# Nanobody variants against a Bacteroidales DUF721 domain-containing protein

The target was a DUF721 domain-containing protein from Bacteroidales.

Target sequence: MQRKDAQKLSELLPQILADQQLDRRLDETQAAVLWKEIFGEAVARYTTQVYVRAGVLYVSLSSAVLRNELLSCKKSLLHRLNEEMGRLVVKDIILR

Starting nanobody, numbered sequentially along the chain: EVQLVESGGGLVQAGGSLRLSCVASGITEELKLMAWYRQPPGNERDWVATILGSLTFYADSVKGRFTVSRDNAKNTLYLQMNSLEPEDTATYYCWDFEYNIWGQGTLVTVSS

Computed backbone of the complex, before any changes:
């Protein structure tokens, strides 16, 4: 259940910060993977780059028509991605 | 309150055709992104086709044989399946992206 070892606060702060940084990078990586999986292989085929930086998902698409359609449902895309993550990870989506 | 109900499944001979329907109820706005998936007996659910606004996308295994379409006035998504093969045997599910909901499925059996 719990460890019996005590640690000084000064020893815990770097660990806590590192854990939060790692968790954030894992969440951001998972969000990028989810983009490619949500729409299936066909949409992934038109996605040339996807990454998350500072809570923003950047998606590069090789089809202007697809980009315009996705822009019209951007709020739904955001909601759906964060629901799959189980928490608020992506604050905005930029479609290029 | 939002529900998806599939219908149109059945037994058909290889080379035949079926049209599946998915009626969405309890909605007040257009569902822009919807898809068909299928689960062959004893296997995982596979993607079949997606409709996003006016765009359509298909898995390679069904391209040219299946057509997804939508009647917004009836809130109904269709899957026209032609040139059916025994490997198309599966339970077909309708899925909506907005609400992340699935229908109960409709069984398609293609016999040789």
């Amino acid at each position: 259940m719990q460890r019996k070892d005590a640690q000084k606060l000064s020893e815990l702060l770097p660990q806590i910060l590192a854990d939060q940084q790692l968790d954030r990078r894992l969440d951001e990586t998972q969000a990028a993977v989810l983009w490619k999986e949500i729409f299936g292989e066909a949409v992934a085929r038109y996605t040339t780059q996807v990454y998350v930086r500072a809570g923003v998902l950047y998606v590069s698409l090789s089809s202007a028509v697809l980009r315009n359609e996705l822009l019209s449902c951007k709020k739904s895309l955001l909601h759906r991605l964060n629901e799959e993550m189980g928490r608020l990870v992506v604050k905005d989506i930029i479609l290029r | 309150e939002v529900q998806l109900v599939e219908s149109g499944g059945g037994l058909v001979q290889a080379g035949g055709s079926l049209r599946l329907s998915c009626v969405a109820s309890g909605i007040t706005e257009e569902l822009k992104l919807m898809a068909w998936y299928r689960q062959p007996p004893g296997n995982e659910r596979d993607w079949v086709a997606t409709i996003l606004g006016s765009l359509t996308f298909y898995a390679d295994s069904v391209k040219g044989r299946f057509t997804v379409s939508r009647d917004n006035a009836k809130n109904t998504l269709y899957l026209q399946m032609n040139s059916l093969e025994p490997e198309d045997t599966a339970t077909y599910y309708c899925w909506d992206f907005e609400y992340n909901i699935w229908g109960q499925g409709t069984l398609v059996t293609v016999s040789s």

All structures and outcomes here were predicted by computation, and none was measured experimentally.

## CDR2 near the target's Glu69 and Leu70

Introducing L52I into the binder left its predicted affinity for the target about unchanged. In the starting design, Leu52 of CDR2 lay against the target's Glu69 and Leu70. Isoleucine, which branches closer to the backbone, only grazed these residues and nearby Val43 and Leu66. The binder's framework Trp47 meanwhile gained contact with target Arg45, which may have offset the looser fit. The starting design remained the current lead.

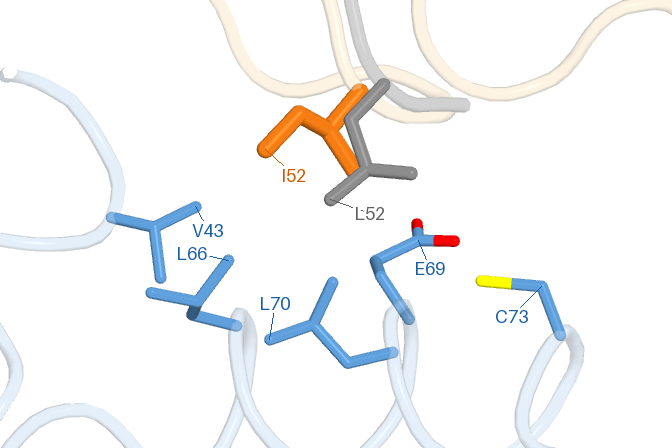
L52I beside target Val43, Leu66, Glu69, Leu70 and Cys73, with the old side chain in gray, the new one in orange and target residues in blue. The close-ups each come from a single predicted structure, whose polar contacts are dashed; some don't hold up in repeat predictions, and the text doesn't count them.

For L52G, the call was worse predicted binding. Glycine removed the side chain that had rested on target Glu69 and Leu70, and the variant could not be placed reliably on the target. Lost nonpolar contact and a more flexible loop were both plausible causes.

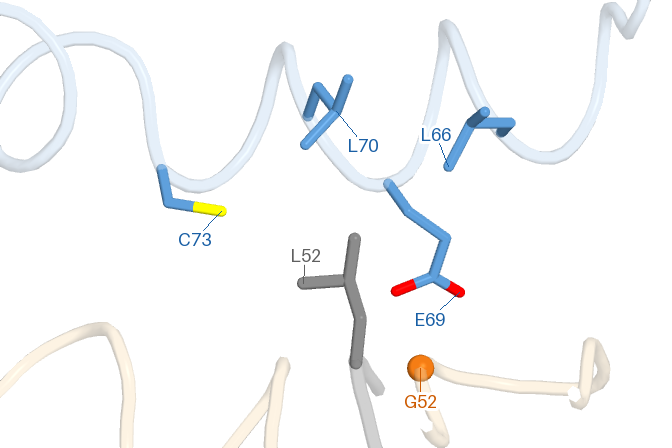
L52G with target Leu66, Glu69, Leu70 and Cys73.

Variant L52F had a predicted affinity similar to that of the current lead. The ring kept leucine's contacts with target Glu69 and Leu70 and also reached Val43, Leu66 and Cys73, while binder Trp47 met target Arg45. In CDR3, however, Phe97 lost its contact with target Ser76 and Glu98 lost its hydrogen bond to that serine. The gains and losses apparently canceled, and the edit was not kept.

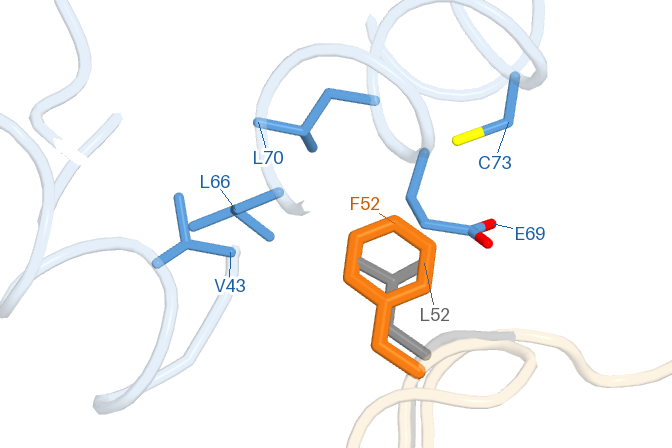
L52F among target Val43, Leu66, Glu69, Leu70 and Cys73.

## CDR3 and the surface around the target's Phe39

The bottom line on W95D was poorer predicted binding. Trp95, in the binder's CDR3, had only brushed the target's Ile38 and Arg80, yet with aspartate there the model found no convincing arrangement of the complex. Such light contacts did not explain the result. The large ring may have supported the loop in a way that a small, charged group could not.

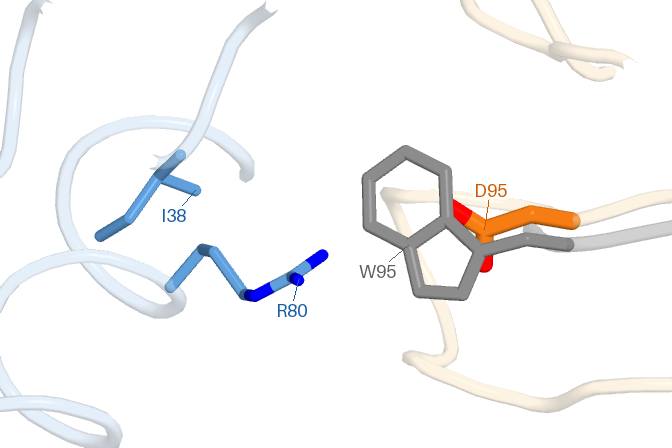
W95D with target Ile38 and Arg80.

In terms of binding the target, T50N was predicted to make the binder inferior to the current lead. Thr50 of CDR2 had sat at the edge of contact with target Phe39, and the asparagine variant had no dependable binding position. Trading a compact, branched side chain for a more polar amide may have been unfavorable beside an aromatic ring.

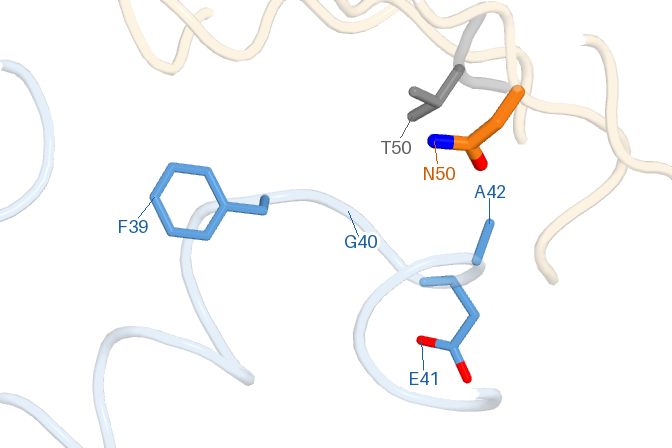
T50N near target Phe39, Gly40, Glu41 and Ala42.

The next variant carried F97W, and the computed verdict was destabilizing for binding. The binder's Phe97, in CDR3, had nestled against target Ile38, Ser76, Leu77 and Arg80. With tryptophan, the placement of the binder became uncertain, which suggested that the site had no room for a larger ring system.

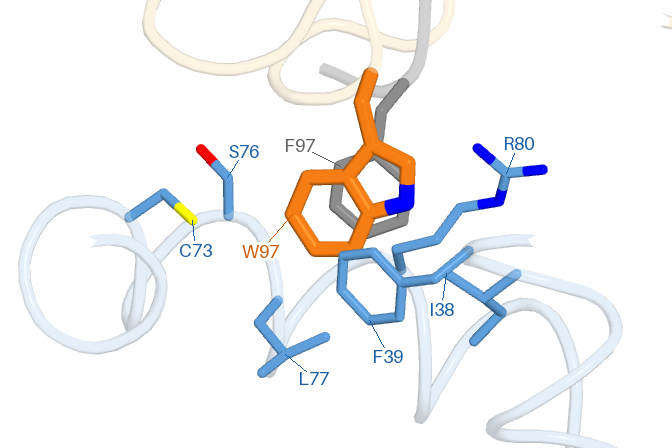
F97W with target Ile38, Phe39, Cys73, Ser76, Leu77 and Arg80.

Introducing F97Y decreased the binder's predicted affinity for the target. Tyrosine added only a hydroxyl to the ring that had lain by target Ile38 and Leu77, but again no trustworthy complex emerged. As with tryptophan, extra size and polarity seemed poorly suited to this partly nonpolar site.

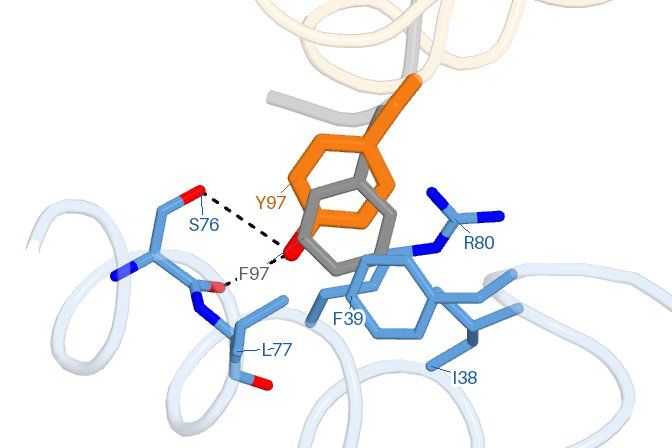
F97Y with target Ile38, Phe39, Ser76, Leu77 and Arg80.

For E98D, the prediction was no real difference. Glu98 of the binder's CDR3 formed a hydrogen bond with target Ser76, and aspartate preserved both that bond and the negative charge. In this setting the shorter side chain evidently reached far enough. The starting design stayed the current lead.

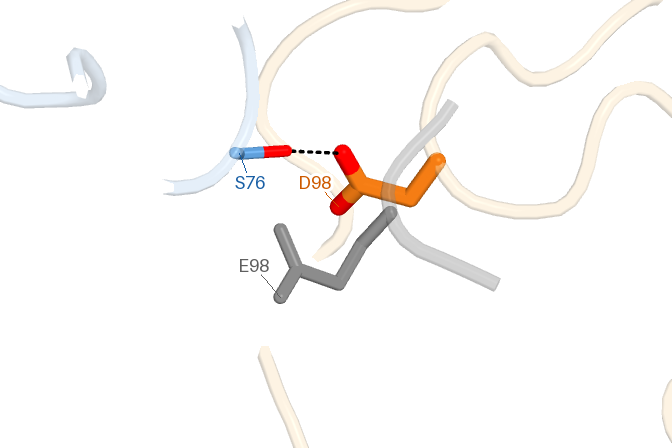
E98D beside target Ser76.

Variant F97V had a far higher predicted affinity than the current lead. Where phenylalanine had spread across target Ile38, Ser76, Leu77 and Arg80, valine rested against Phe39, and its backbone formed a hydrogen bond with Arg80.

The effects extended across the interface. The binder's framework Tyr37 gained a hydrogen bond to the backbone of target Glu41, and Trp47 came against target Arg45. Binder Lys32 traded its hydrogen bond to target Ser72 for contact with Cys73, and binder Asp60 lost its salt bridge to Arg45. Together with the tryptophan and tyrosine results, this suggested that a bulky residue at position 97 kept the two surfaces from settling together. The F97V variant became the current lead, and subsequent edits were made on top of it.

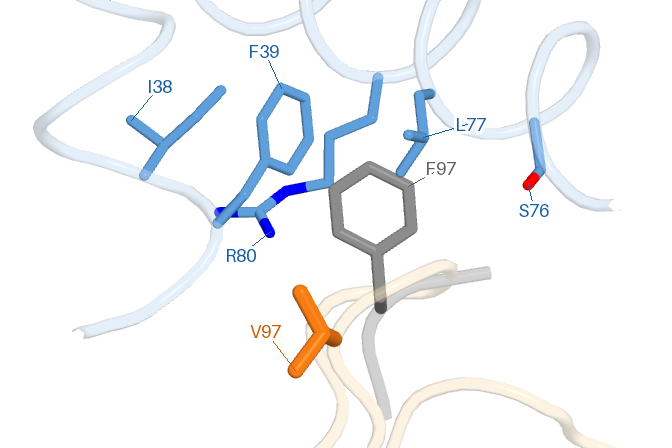
F97V with target Ile38, Phe39, Ser76, Leu77 and Arg80.

## The CDR loops along the target's helical face

E98W came down to poorer predicted binding. In the current lead, the binder's Glu98 lay along target Cys73 and Ser76 and was hydrogen-bonded to the serine. Tryptophan gave up that bond but reached further, to Phe39 and Leu77, and made a backbone hydrogen bond to Arg80.

Elsewhere, binder Lys32 parted from target Cys73, Leu55 from target Leu66, and Trp95 from target Phe39. The ring appeared to win its local contacts at the expense of the wider fit, and glutamate was retained.

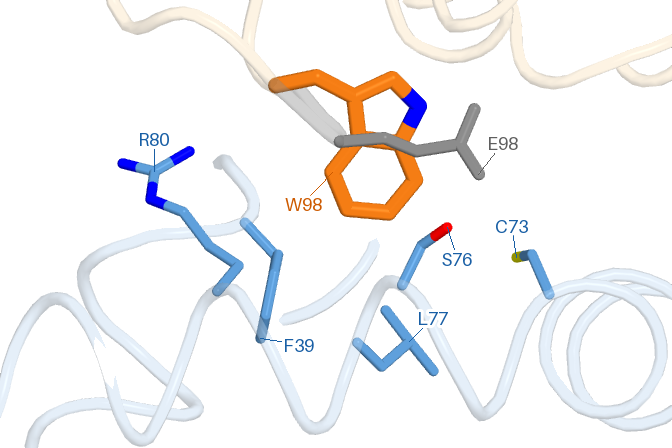
E98W with target Phe39, Cys73, Ser76, Leu77 and Arg80.

G53P was expected to make the binder inferior to the current lead at binding the target. Gly53 of CDR2 had only skimmed target Glu69. Proline touched Cys73 instead, and the binder shifted on the target. Its Leu33 gained contact with target Leu77, but its Lys32 lost Cys73. Binder Tyr37 switched its hydrogen bond from the backbone of target Glu41 to that of Glu37, and Trp47 moved from target Arg45 to Phe39.

Proline's restricted backbone probably reshaped the loop, undoing contacts that had arrived with F97V. The edit was dropped.

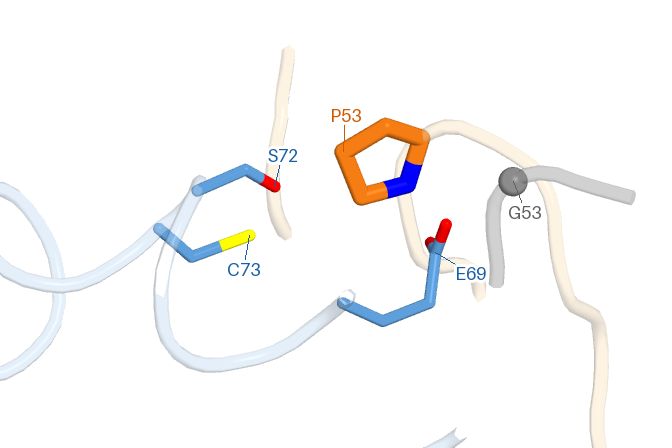
G53P near target Glu69, Ser72 and Cys73.

The edit E98D, this time made alongside Val97, was judged strongly destabilizing for binding in the model. Aspartate still touched target Ser76, but it lacked glutamate's hydrogen bond to that residue and its contact with Cys73. Binder Phe57 also lost target Leu66, although Trp95 picked up target Ile38.

The same edit had been neutral in the starting design, where the hydrogen bond survived. The arrangement adopted with Val97 seemed to depend on glutamate's extra length, so an apparently conservative swap had become costly.

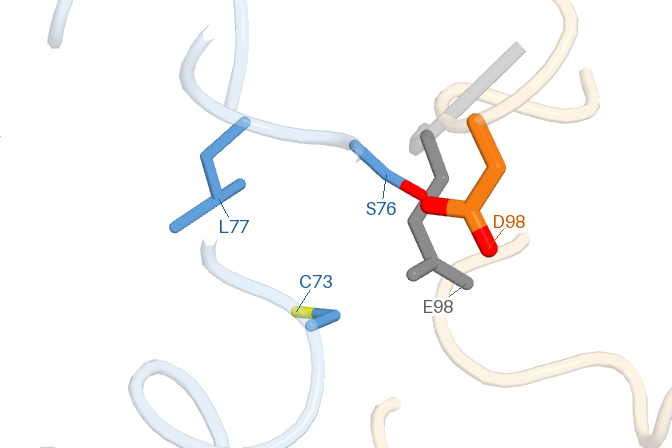
E98D with target Cys73, Ser76 and Leu77.

Introducing L52I into the current lead decreased its predicted affinity for the target. The binder's Leu52 had covered target Glu69 and Leu70, whereas isoleucine made close contact only with Leu66. When this edit was tolerated in the starting design, it came with a new contact between binder Trp47 and target Arg45. The current lead already had that contact, so there may have been nothing left to compensate for the poorer fit.

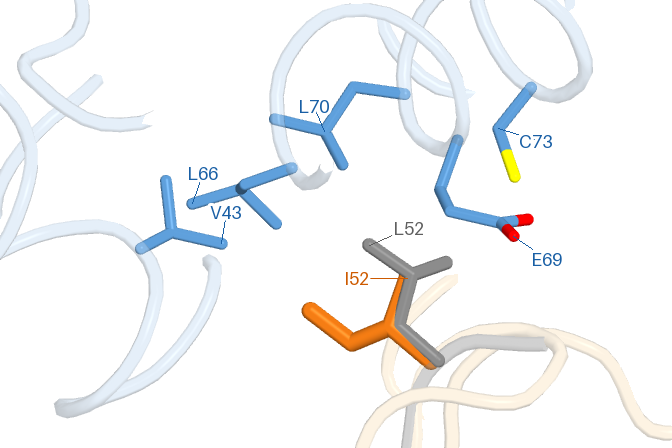
L52I among target Val43, Leu66, Glu69, Leu70 and Cys73.

The computed call on L33R was worse binding. In the current lead, Leu33 of CDR1 was loosely surrounded by the target's nonpolar Phe39, Val43, Leu70 and Leu77. Arginine formed a salt bridge with target Glu69 and lay against Cys73. At the same time, binder Lys32 lost Cys73, and binder Leu52 lost both Glu69 and Leu70. The long, charged side chain seemed to displace its neighbors, at a cost that the salt bridge did not repay.

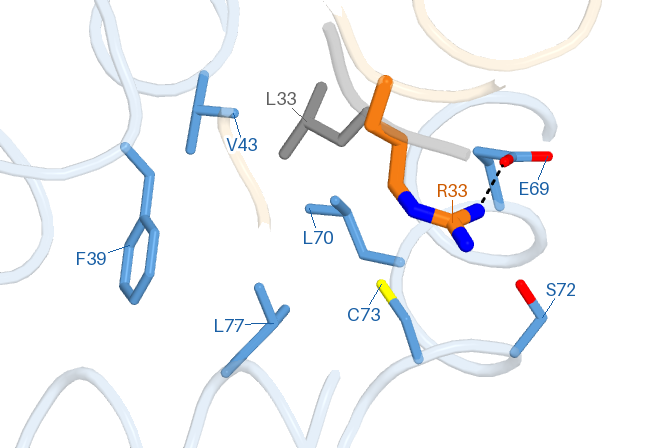
L33R with target Phe39, Val43, Glu69, Leu70, Cys73 and Leu77.

Variant N100D had a far lower predicted affinity than the current lead. The binder's Asn100, in CDR3, had rested against target Arg80 and shared a hydrogen bond with it. Aspartate kept the contact and made a salt bridge with Arg80, but it also put a negative charge close to target Glu84.

The rest of the interface partly reverted to the starting pattern. Binder Lys32 left target Cys73 and bonded to Ser72 again, and binder Asp60 regained its salt bridge with target Arg45, while binder Lys63 came unfavorably near that same arginine. Trp47 lost its contact with Arg45, and Trp95 lost target Phe39. The neutral amide probably suited this spot because it could engage Arg80 without repelling Glu84.

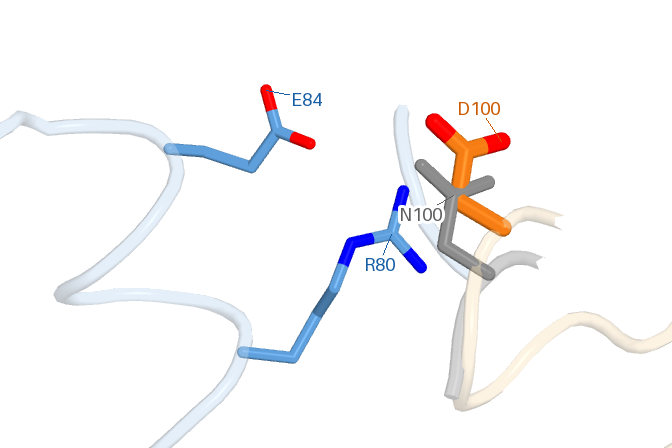
N100D beside target Arg80 and Glu84.

The bottom line on L55M was weaker modelled binding. Leu55 of CDR2 had fitted against target Val65, Leu66 and Glu69. Methionine held on to the valine and leucine but lost Glu69. Although also hydrophobic, its slimmer, more flexible chain probably filled the space less well than branched leucine.

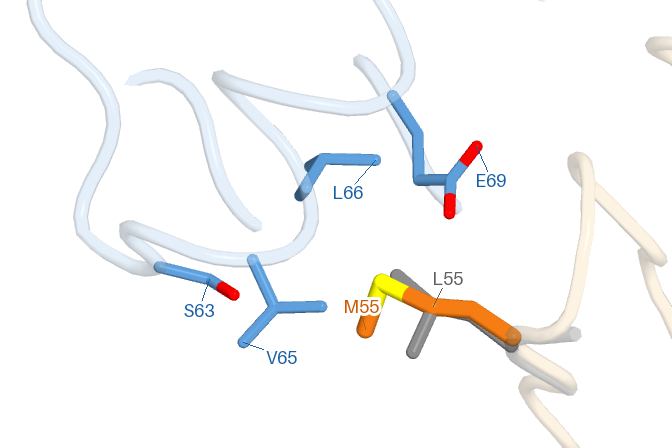
L55M with target Ser63, Val65, Leu66 and Glu69.

As a partner for the target, the S54P variant was predicted to be inferior to the current lead. Ser54 of CDR2 had only slight contact with target Glu69. Proline sat more firmly against it, and binder Trp95 gained contact with target Ile38, so the contacts did not account for the decline. Proline may have strained the CDR2 turn, and serine was retained.

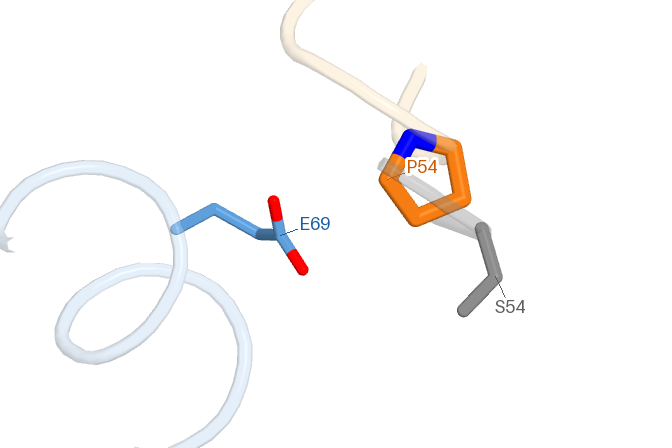
S54P beside target Glu69.

For the variant carrying G53N, the computed verdict was stabilizing for binding. The binder's Gly53 had no side chain to offer and scarcely met target Glu69, whereas asparagine formed hydrogen bonds with both Glu69 and Ser72. Its amide, able to donate and accept hydrogen bonds, matched this polar patch. Asparagine also tolerates many of the turn conformations available to glycine, which may explain why it fitted where proline had shifted the binder. This variant became the current lead.

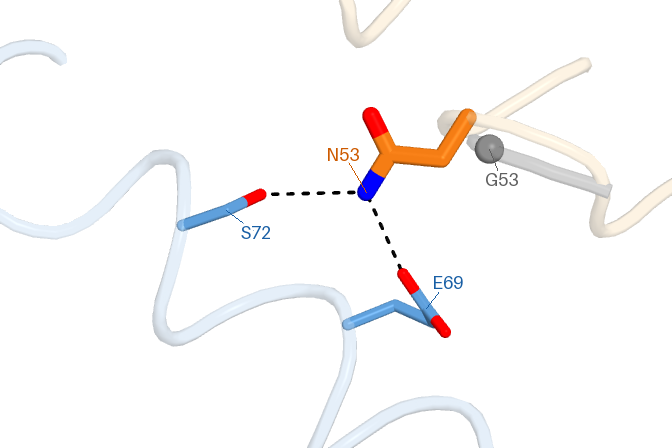
G53N with target Glu69 and Ser72.

## The resulting complex

The best design overall was G53N/F97V. It was predicted to bind far better than the starting nanobody, and its interface was modelled with moderate confidence.

Final sequence: EVQLVESGGGLVQAGGSLRLSCVASGITEELKLMAWYRQPPGNERDWVATILNSLTFYADSVKGRFTVSRDNAKNTLYLQMNSLEPEDTATYYCWDVEYNIWGQGTLVTVSS

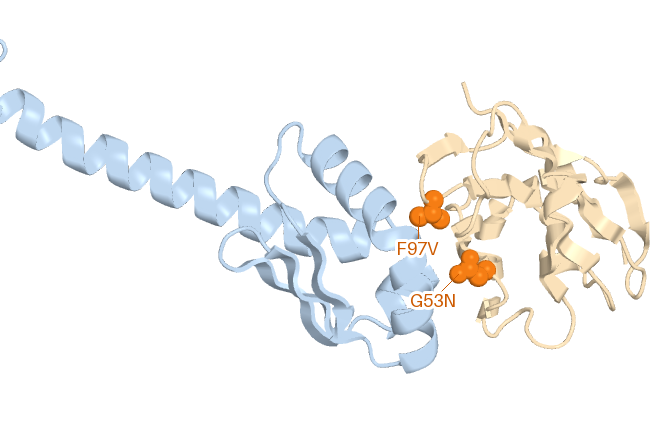
The whole complex, with the target in pale blue, the binder in pale orange and the G53N/F97V side chains as orange spheres.

## What the target wanted from a binder

In CDR3, the predictions favored a small hydrophobic residue at position 97. Valine there met target Phe39 while its backbone bonded to Arg80. Beside it, they favored tryptophan at 95 over target Phe39 and Gly40, glutamate at 98 to reach target Cys73 and Ser76, and neutral asparagine at 100 against target Arg80.

In CDR2, they favored leucines at 52 and 55 to cover the target's Val65, Leu66, Glu69 and Leu70, with asparagine at 53 bonding to target Glu69 and Ser72. Binder Thr50 and Phe57 added contact with target Ala42, and Phe57 also reached Tyr46 and Leu66. Outside these loops, binder Lys32 engaged target Ser72 and Cys73, while framework Tyr37 and Trp47 supported the interface around target Glu41 to Arg45.

The predictions argued against aromatic residues at binder position 97, proline at 53 or 54, glycine at 52, asparagine at 50, methionine at 55 and aspartate at 95. With Val97 present, they also disfavored isoleucine at 52 and either aspartate or tryptophan at 98. New salt bridges from positions 33 and 100 came with weaker predicted binding. Overall, the predictions favored modestly sized side chains that added contacts while leaving their neighbors' fit intact.